# Mutating a minibinder against Donghicola phosphoglycerate kinase

The starting design is an 81-residue minibinder that lays two helices across a mostly helical surface of its target, phosphoglycerate kinase from Donghicola. The target sequence may represent just one domain. All structures and binding outcomes here are computed predictions, not assay measurements.

Target: MGLDMHAMITKEPLAGEADCNPVEVEDLYSWRRHHGLHAWMKELYFMKGGTDRMFNGATVVLNAQDLDVLHIIIKASPLLETAGLYFDIPDETEILGDLEFVTLARKALADGYSVLYTSSW

Starting design: KKMSEEKLKELKEALEDAIKKLSDWISDQEKNFPKRLKKLKEEEDEEVVGFRMDRFRFFMSRMQAAVDALQARYEKYIKKQ

In silico complex, binder last:
């Protein structure tokens, strides 16, 4: 059993930025065992009012500014000597996948979708 | 070691933009958190409030460390001028 991570998109109106459970969702992207990204998403979730301390199966919404910050952190990862991406030093494959996700997520926002992240472990 | 003047300018501008965006984002979160905390204190017990305060401070500390690292890199390029 391990960390499975998913980004989803929806056009359903959302009441908030944490713990939303839209019914009509489409898959956008997935990762497995990307612990640094998960840790960043978890802190974002708590900041947005998320109530599940385990952050297991719960959702967090990513807005355009969140994606800008994520993009900055991804690009800065080779420059950060001690911390890497968020809480780990990501490998090159993780960096490339994270950049691809940001591109897809930005396009989804531009197309009128909301972007959510969830995980299970 | 051979970086054109144009490429160096582009890198410096990208770092300036990244530093500003990340710093502004941190400032926005810090500005908004007291309001959210006030509401949280009305709805939850002290343990839950304490947990949220600790997570928020930790998260902002890590984001500020990223700003500081970007700033240190930026200052390196300015000193090459």
């Amino acid at each position: 059993m391990g960390l499975d991570m998913h980004a989803m998109i929806t056009k359903e109106p959302l009441a908030g930025e944490a713990d939303c459970n839209p019914v009509e969702v489409e898959d956008l992207y997935s990762w497995r065992r990307h612990h640094g990204l998960h840790a960043w998403m978890k802190e974002l979730y708590f900041m947005k009012g998320g109530t599940d301390r385990m952050f297991n199966g719960a959702t967090v919404v990513l807005n355009a500014q969140d994606l800008d910050v994520l993009h900055i952190i991804i690009k800065a990862s080779p420059l950060l000597e001690t911390a890497g991406l968020y809480f780990d030093i990501p490998d090159e494959t993780e960096i490339l996948g994270d950049l691809e996700f940001v591109t897809l997520a930005r396009k989804a926002l531009a197309d009128g979708y909301s972007v959510l992240y969830t995980s299970s472990w | 070691k051979k970086m054109s003047e144009e490429k160096l300018k582009e890198l410096k501008e990208a770092l300036e933009d990244a530093i500003k965006k990340l710093s502004d984002w941190i400032s926005d979160q810090e500005k908004n958190f007291p309001k959210r905390l006030k509401k949280l204190k009305e709805e939850e017990d002290e343990e839950v409030v304490g947990f949220r305060m600790d997570r928020f401070r930790f998260f902002m500390s890590r984001m500020q460390a990223a700003v500081d690292a970007l700033q240190a890199r930026y200052e390196k390029y300015i000193k090459k001028q």

On binder helix 1, A18, L22 and W25 cover a patch around target V69 and I72. On helix 2, F59 sits among target W40, E43, L44 and M47, with binder M63 alongside. Salt bridges join binder R55 to target E43 and binder E47 to target R53. Each candidate is made from, and compared with, the best design so far, called the baseline.

## Candidate 1: R36L

As a variant of the baseline, R36L is predicted to be about as effective a binder. In helix 1, arginine's hydrogen bond to the backbone of target M47 gives way to a leucine contact with target G49. Binder R52 gains a bond to the target backbone while binder E47 loses its salt bridge, so the changes may offset one another. The baseline stays.

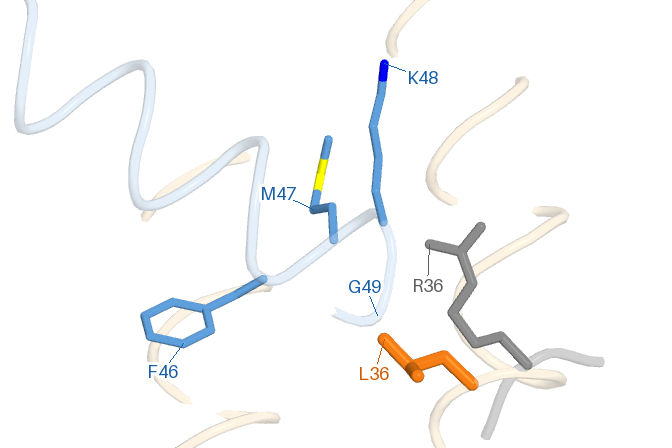
R36L near target M47 and G49, with the old side chain gray, the new one orange and target residues blue. Here and below, any dashes link polar atoms that lie close in one sampled model; the discussion ignores those that don't recur across predictions.

## Candidate 2: W25H

The predicted affinity with W25H trails the baseline's by a wide margin. The helix 1 tryptophan lies against target M47, Q65 and V69 and hydrogen-bonds to target D66. Histidine retains only target V69, and the binder shifts. The smaller, more polar ring probably cannot fill this largely nonpolar patch.

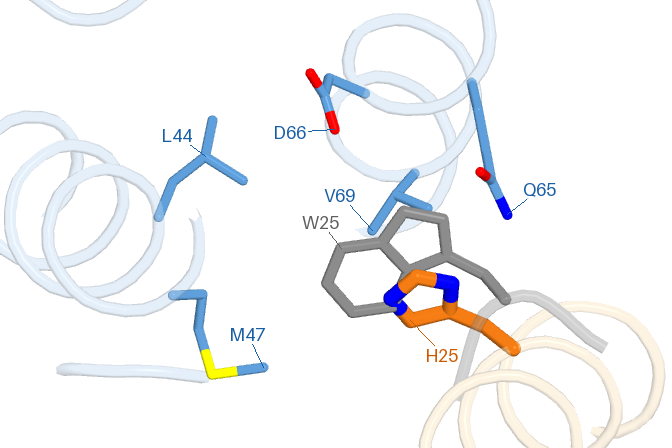
W25H with target M47, Q65, D66 and V69.

## Candidate 3: R52Q

The R52Q variant is modelled to bind about as strongly as the baseline and is not kept. Glutamine preserves the hydrogen bond from helix 2 to the backbone of target G50, suggesting that this loop contact needs no positive charge.

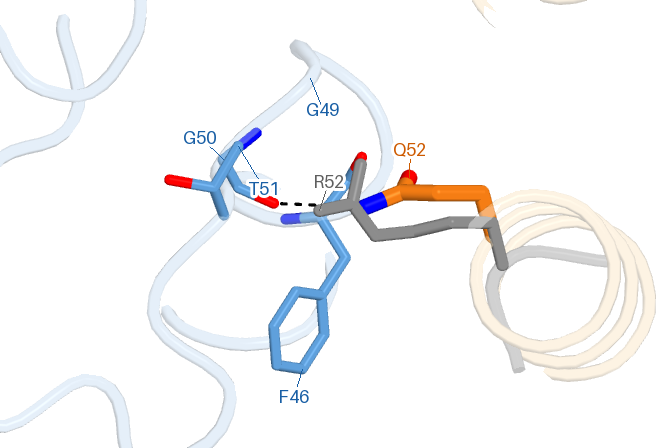
R52Q beside target F46, G49 and G50.

## Candidate 4: F59V

The complex bearing F59V is predicted to be looser than the baseline's. Valine still meets target E43 and M47 but falls short of target W40 and L44. A short side chain probably leaves the ring's hydrophobic pocket partly empty.

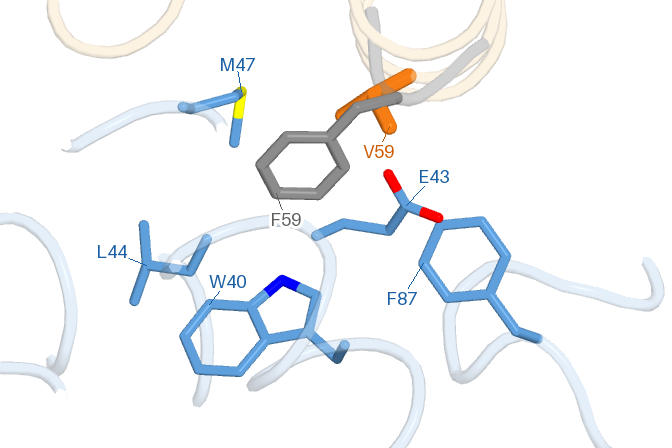
F59V among target W40, E43, L44 and M47.

## Candidate 5: E47Q, R62Q and L70V

Together, E47Q, R62Q and L70V make a weaker predicted binder. All lie in helix 2. Neutral Q47 loses the salt bridge to target R53, and V70 only grazes target A76, where leucine rests firmly. Q62 keeps arginine's hydrogen bond to the backbone of target Y86. Either loss could matter, but no mutation is isolated.

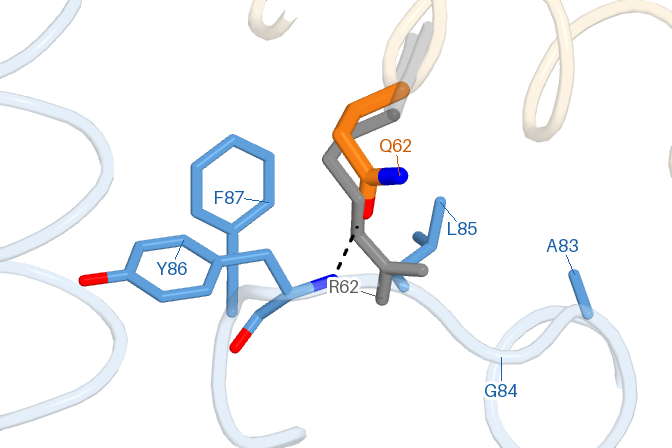
R62Q beside target L85, Y86 and F87.

## Candidate 6: F59M

The computed affinity with F59M falls below the baseline's. Methionine reaches target W40, E43 and M47 but misses target L44. Although hydrophobic, its flexible chain may fill the pocket less well than a flat ring.

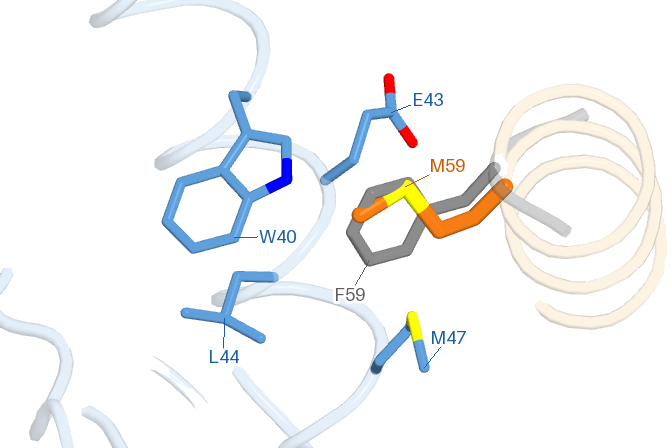
F59M with target W40, E43, L44 and M47.

## Candidate 7: R55K

The R55K variant is expected to bind less strongly than the baseline. At this helix 2 position, both side chains form a salt bridge with target E43 and lean on target F46, so the contacts do not explain the drop.

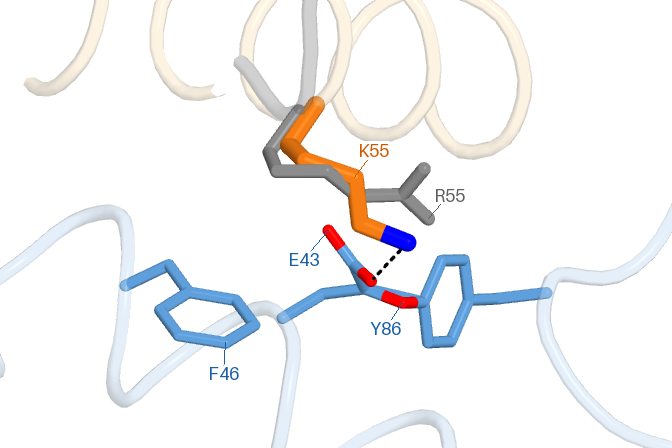
R55K beside target E43 and F46.

## Candidate 8: Q29R

The modelled complex with Q29R is about as tight as the baseline's. Arginine keeps the helix 1 contact with target M47 and adds a salt bridge to target D66. The cost of desolvating and ordering the charges may cancel that gain. Q29R is not adopted.

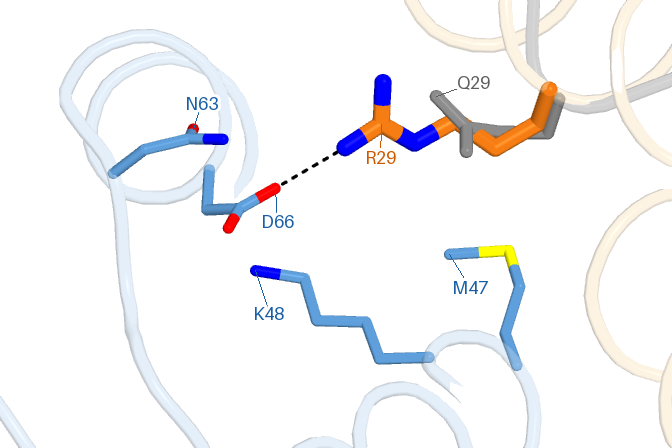
Q29R near target M47 and D66.

## Candidate 9: Q29N

Q29N yields a stronger predicted binder and becomes the baseline. The amide, one carbon shorter, still touches target M47, so its own contact does not explain the gain. Elsewhere, binder R36 forms a salt bridge with target E17 and binder R62 bonds to the backbone of target L85, while binder L22 leaves target I72. The benefit may be indirect.

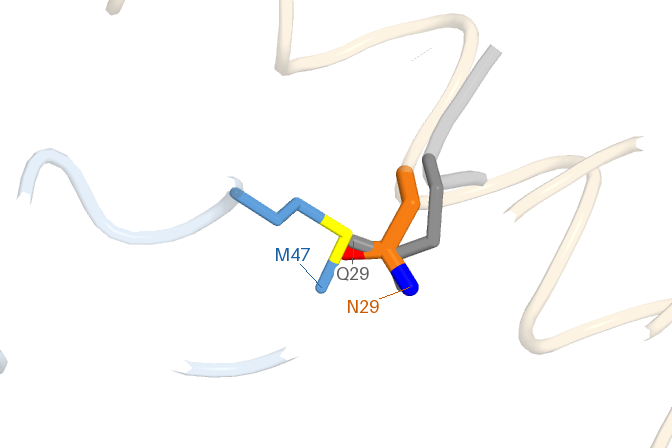
Q29N beside target M47.

## Candidate 10: K76R

The predicted affinity with K76R roughly equals that of the new baseline. Neither lysine nor arginine makes lasting contact with the target from this helix 2 position, and lysine stays.

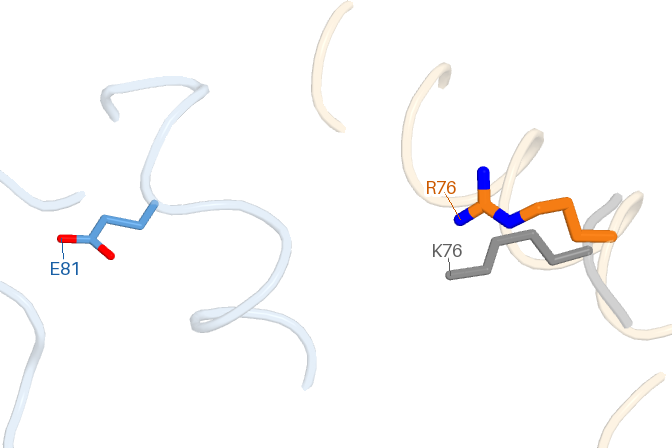
K76R with target E81.

## Candidate 11: R36Q, F59L and R73L

The variant with R36Q, F59L and R73L is computed to bind about as strongly as the baseline and is not carried forward. Q36 gives up the salt bridge to target E17, and L59 loses target W40 and L44. On helix 2, L73 gains a nonpolar contact with target L79, where the baseline's arginine has no steady partner. That gain may compensate, or leucine may be tolerable at binder position 59; the combination cannot separate these readings.

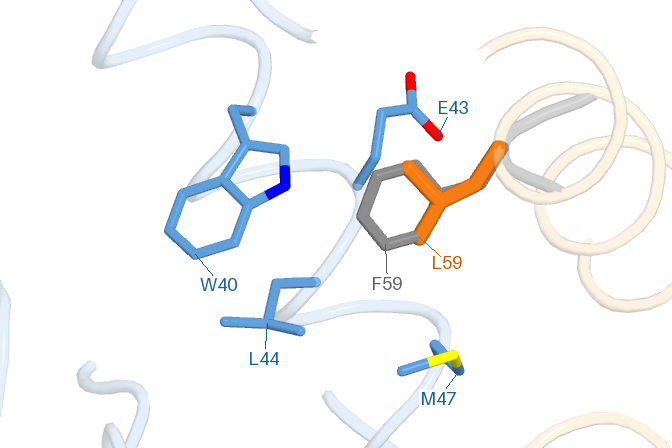
F59L among target W40, E43, L44 and M47.

## Candidate 12: W25F, R36S and R52F

With W25F, R36S and R52F, the predicted complex is looser than the baseline's. F25 keeps tryptophan's packing partners but has no donor for target D66. S36 loses the bridge to target E17, and F52 trades the backbone bond at target G50 for contact with target F46. Lost polar pairings are a plausible cause, though their shares are unknown.

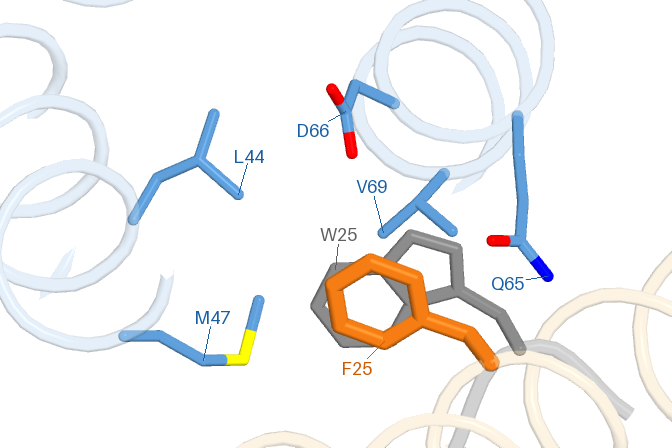
W25F with target M47, Q65, D66 and V69.

## Candidate 13: F59I

F59I is predicted to be a far weaker binder than the baseline. Of the ring's partners, isoleucine retains only target E43, losing the hydrophobic W40, L44 and M47. Like valine, it branches next to the backbone, a shape that may suit both helix and pocket poorly.

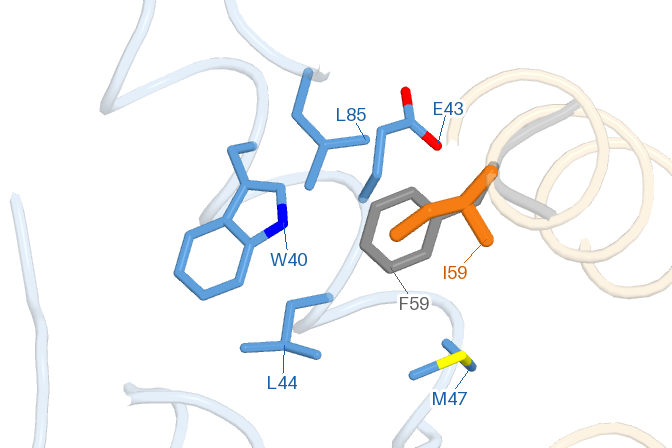
F59I among target W40, E43, L44 and M47.

## Candidate 14: E47Q, F59V and A66M

The expected affinity with E47Q, F59V and A66M trails the baseline's. Q47 again loses target R53, and V59 again misses target W40 and L44. Farther along helix 2, M66 settles against target I73, which alanine only brushes. F59V is unfavorable alone and probably contributes here.

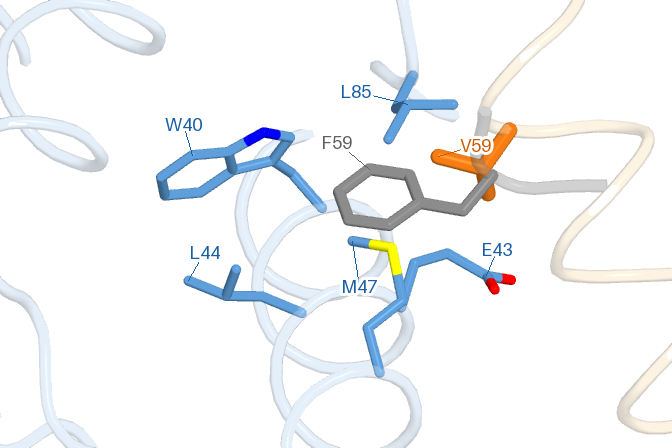
F59V with target W40, E43, L44, M47 and L85.

## Candidate 15: M63I

The M63I variant is modelled to bind less strongly than the baseline. Methionine extends from helix 2 to target W40 and I73, whereas isoleucine merely skims target W40. Reach seems important here, although the salt bridge from binder E47 also disappears.

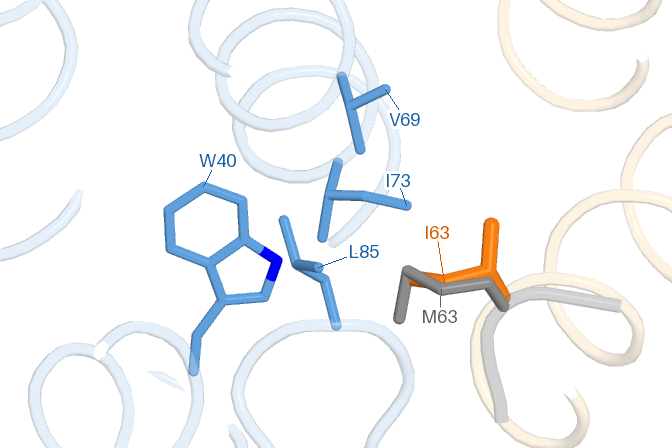
M63I near target W40 and I73.

## Candidate 16: R52H, R55H and Q64K

The complex bearing R52H, R55H and Q64K is predicted to be tighter, and these helix 2 mutations join Q29N in the baseline. H52 keeps the backbone bond to target G50, adds contact with target F46 and removes a positive charge from beside target R53. H55 replaces the salt bridge to target E43 with a hydrogen bond and close packing, while staying against target F46. Binder position 64 has no steady contact before or after. Reduced repulsion and ring packing may both help, but no single mutation can be credited.

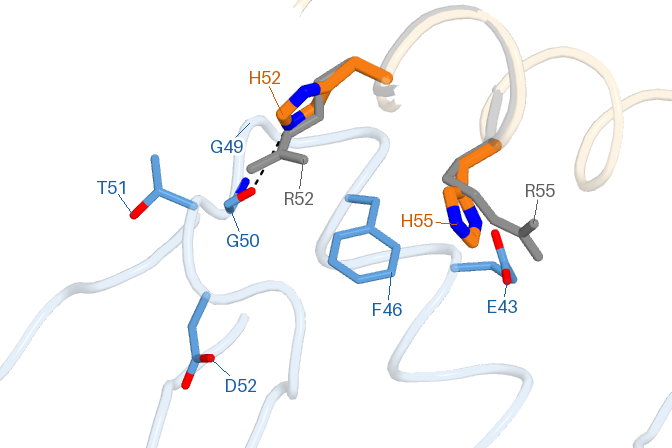
R52H and R55H with target E43, F46 and G50.

## Candidate 17: F51V, H55M and F56L

Combining F51V, H55M and F56L gives a weaker predicted binder than the new baseline. On helix 2, V51 loses target F46 and R53, and M55 keeps target F46 but drops the hydrogen bond to target E43. L56 still meets target M47. Binder H52 also loses its bond to target G50, suggesting a general loosening around target F46.

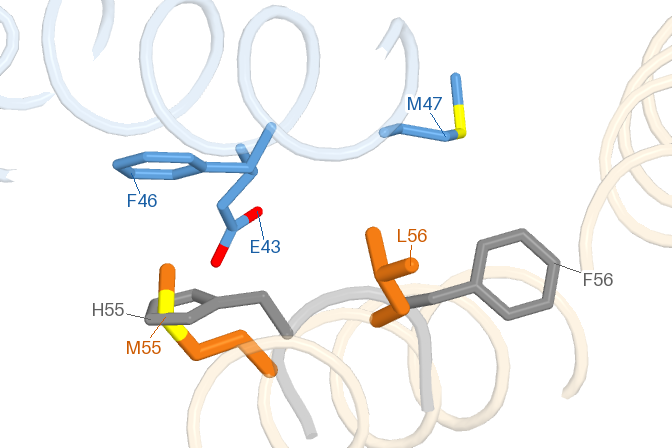
H55M and F56L beside target E43, F46 and M47.

## The final design

The best design is candidate 16, carrying Q29N, R52H, R55H and Q64K. It is predicted to bind more strongly than the start, and its interface is modelled with confidence.

Final design: KKMSEEKLKELKEALEDAIKKLSDWISDNEKNFPKRLKKLKEEEDEEVVGFHMDHFRFFMSRMKAAVDALQARYEKYIKKQ

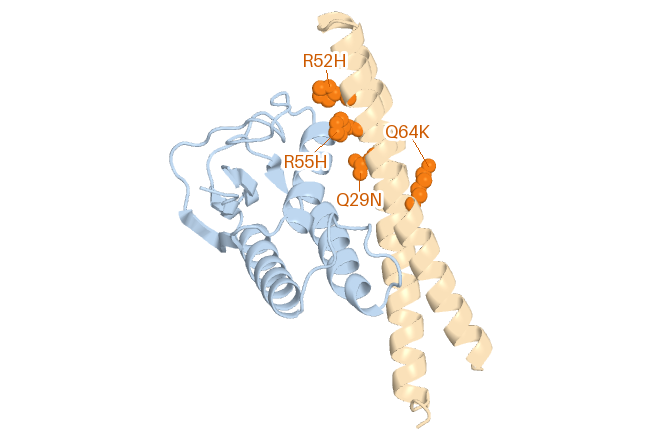
The final complex, with the target pale blue, the binder pale orange and side chains that differ from the start as orange spheres.

## What this target wants

The predictions favor a core of large hydrophobic binder side chains. W25 covers target M47 and V69 while donating a hydrogen bond to target D66, F59 reaches target W40 and L44, and M63 spans target W40 and I73.

Around that core, they favor asparagine at binder position 29 and, as part of a combination with K64, histidines at 52 and 55 that pair hydrogen bonding with packing against target F46. An acid at binder position 47 and an aromatic ring at 51, both facing target R53, look worth keeping, though they are only changed alongside other residues.

The predictions most disfavor histidine at binder position 25 and isoleucine at 59. They also argue against valine or methionine at 59, isoleucine at 63 and lysine at 55. Binder positions 36 and 76 tolerate the single mutations tried, and an added salt bridge from position 29 brings no predicted gain.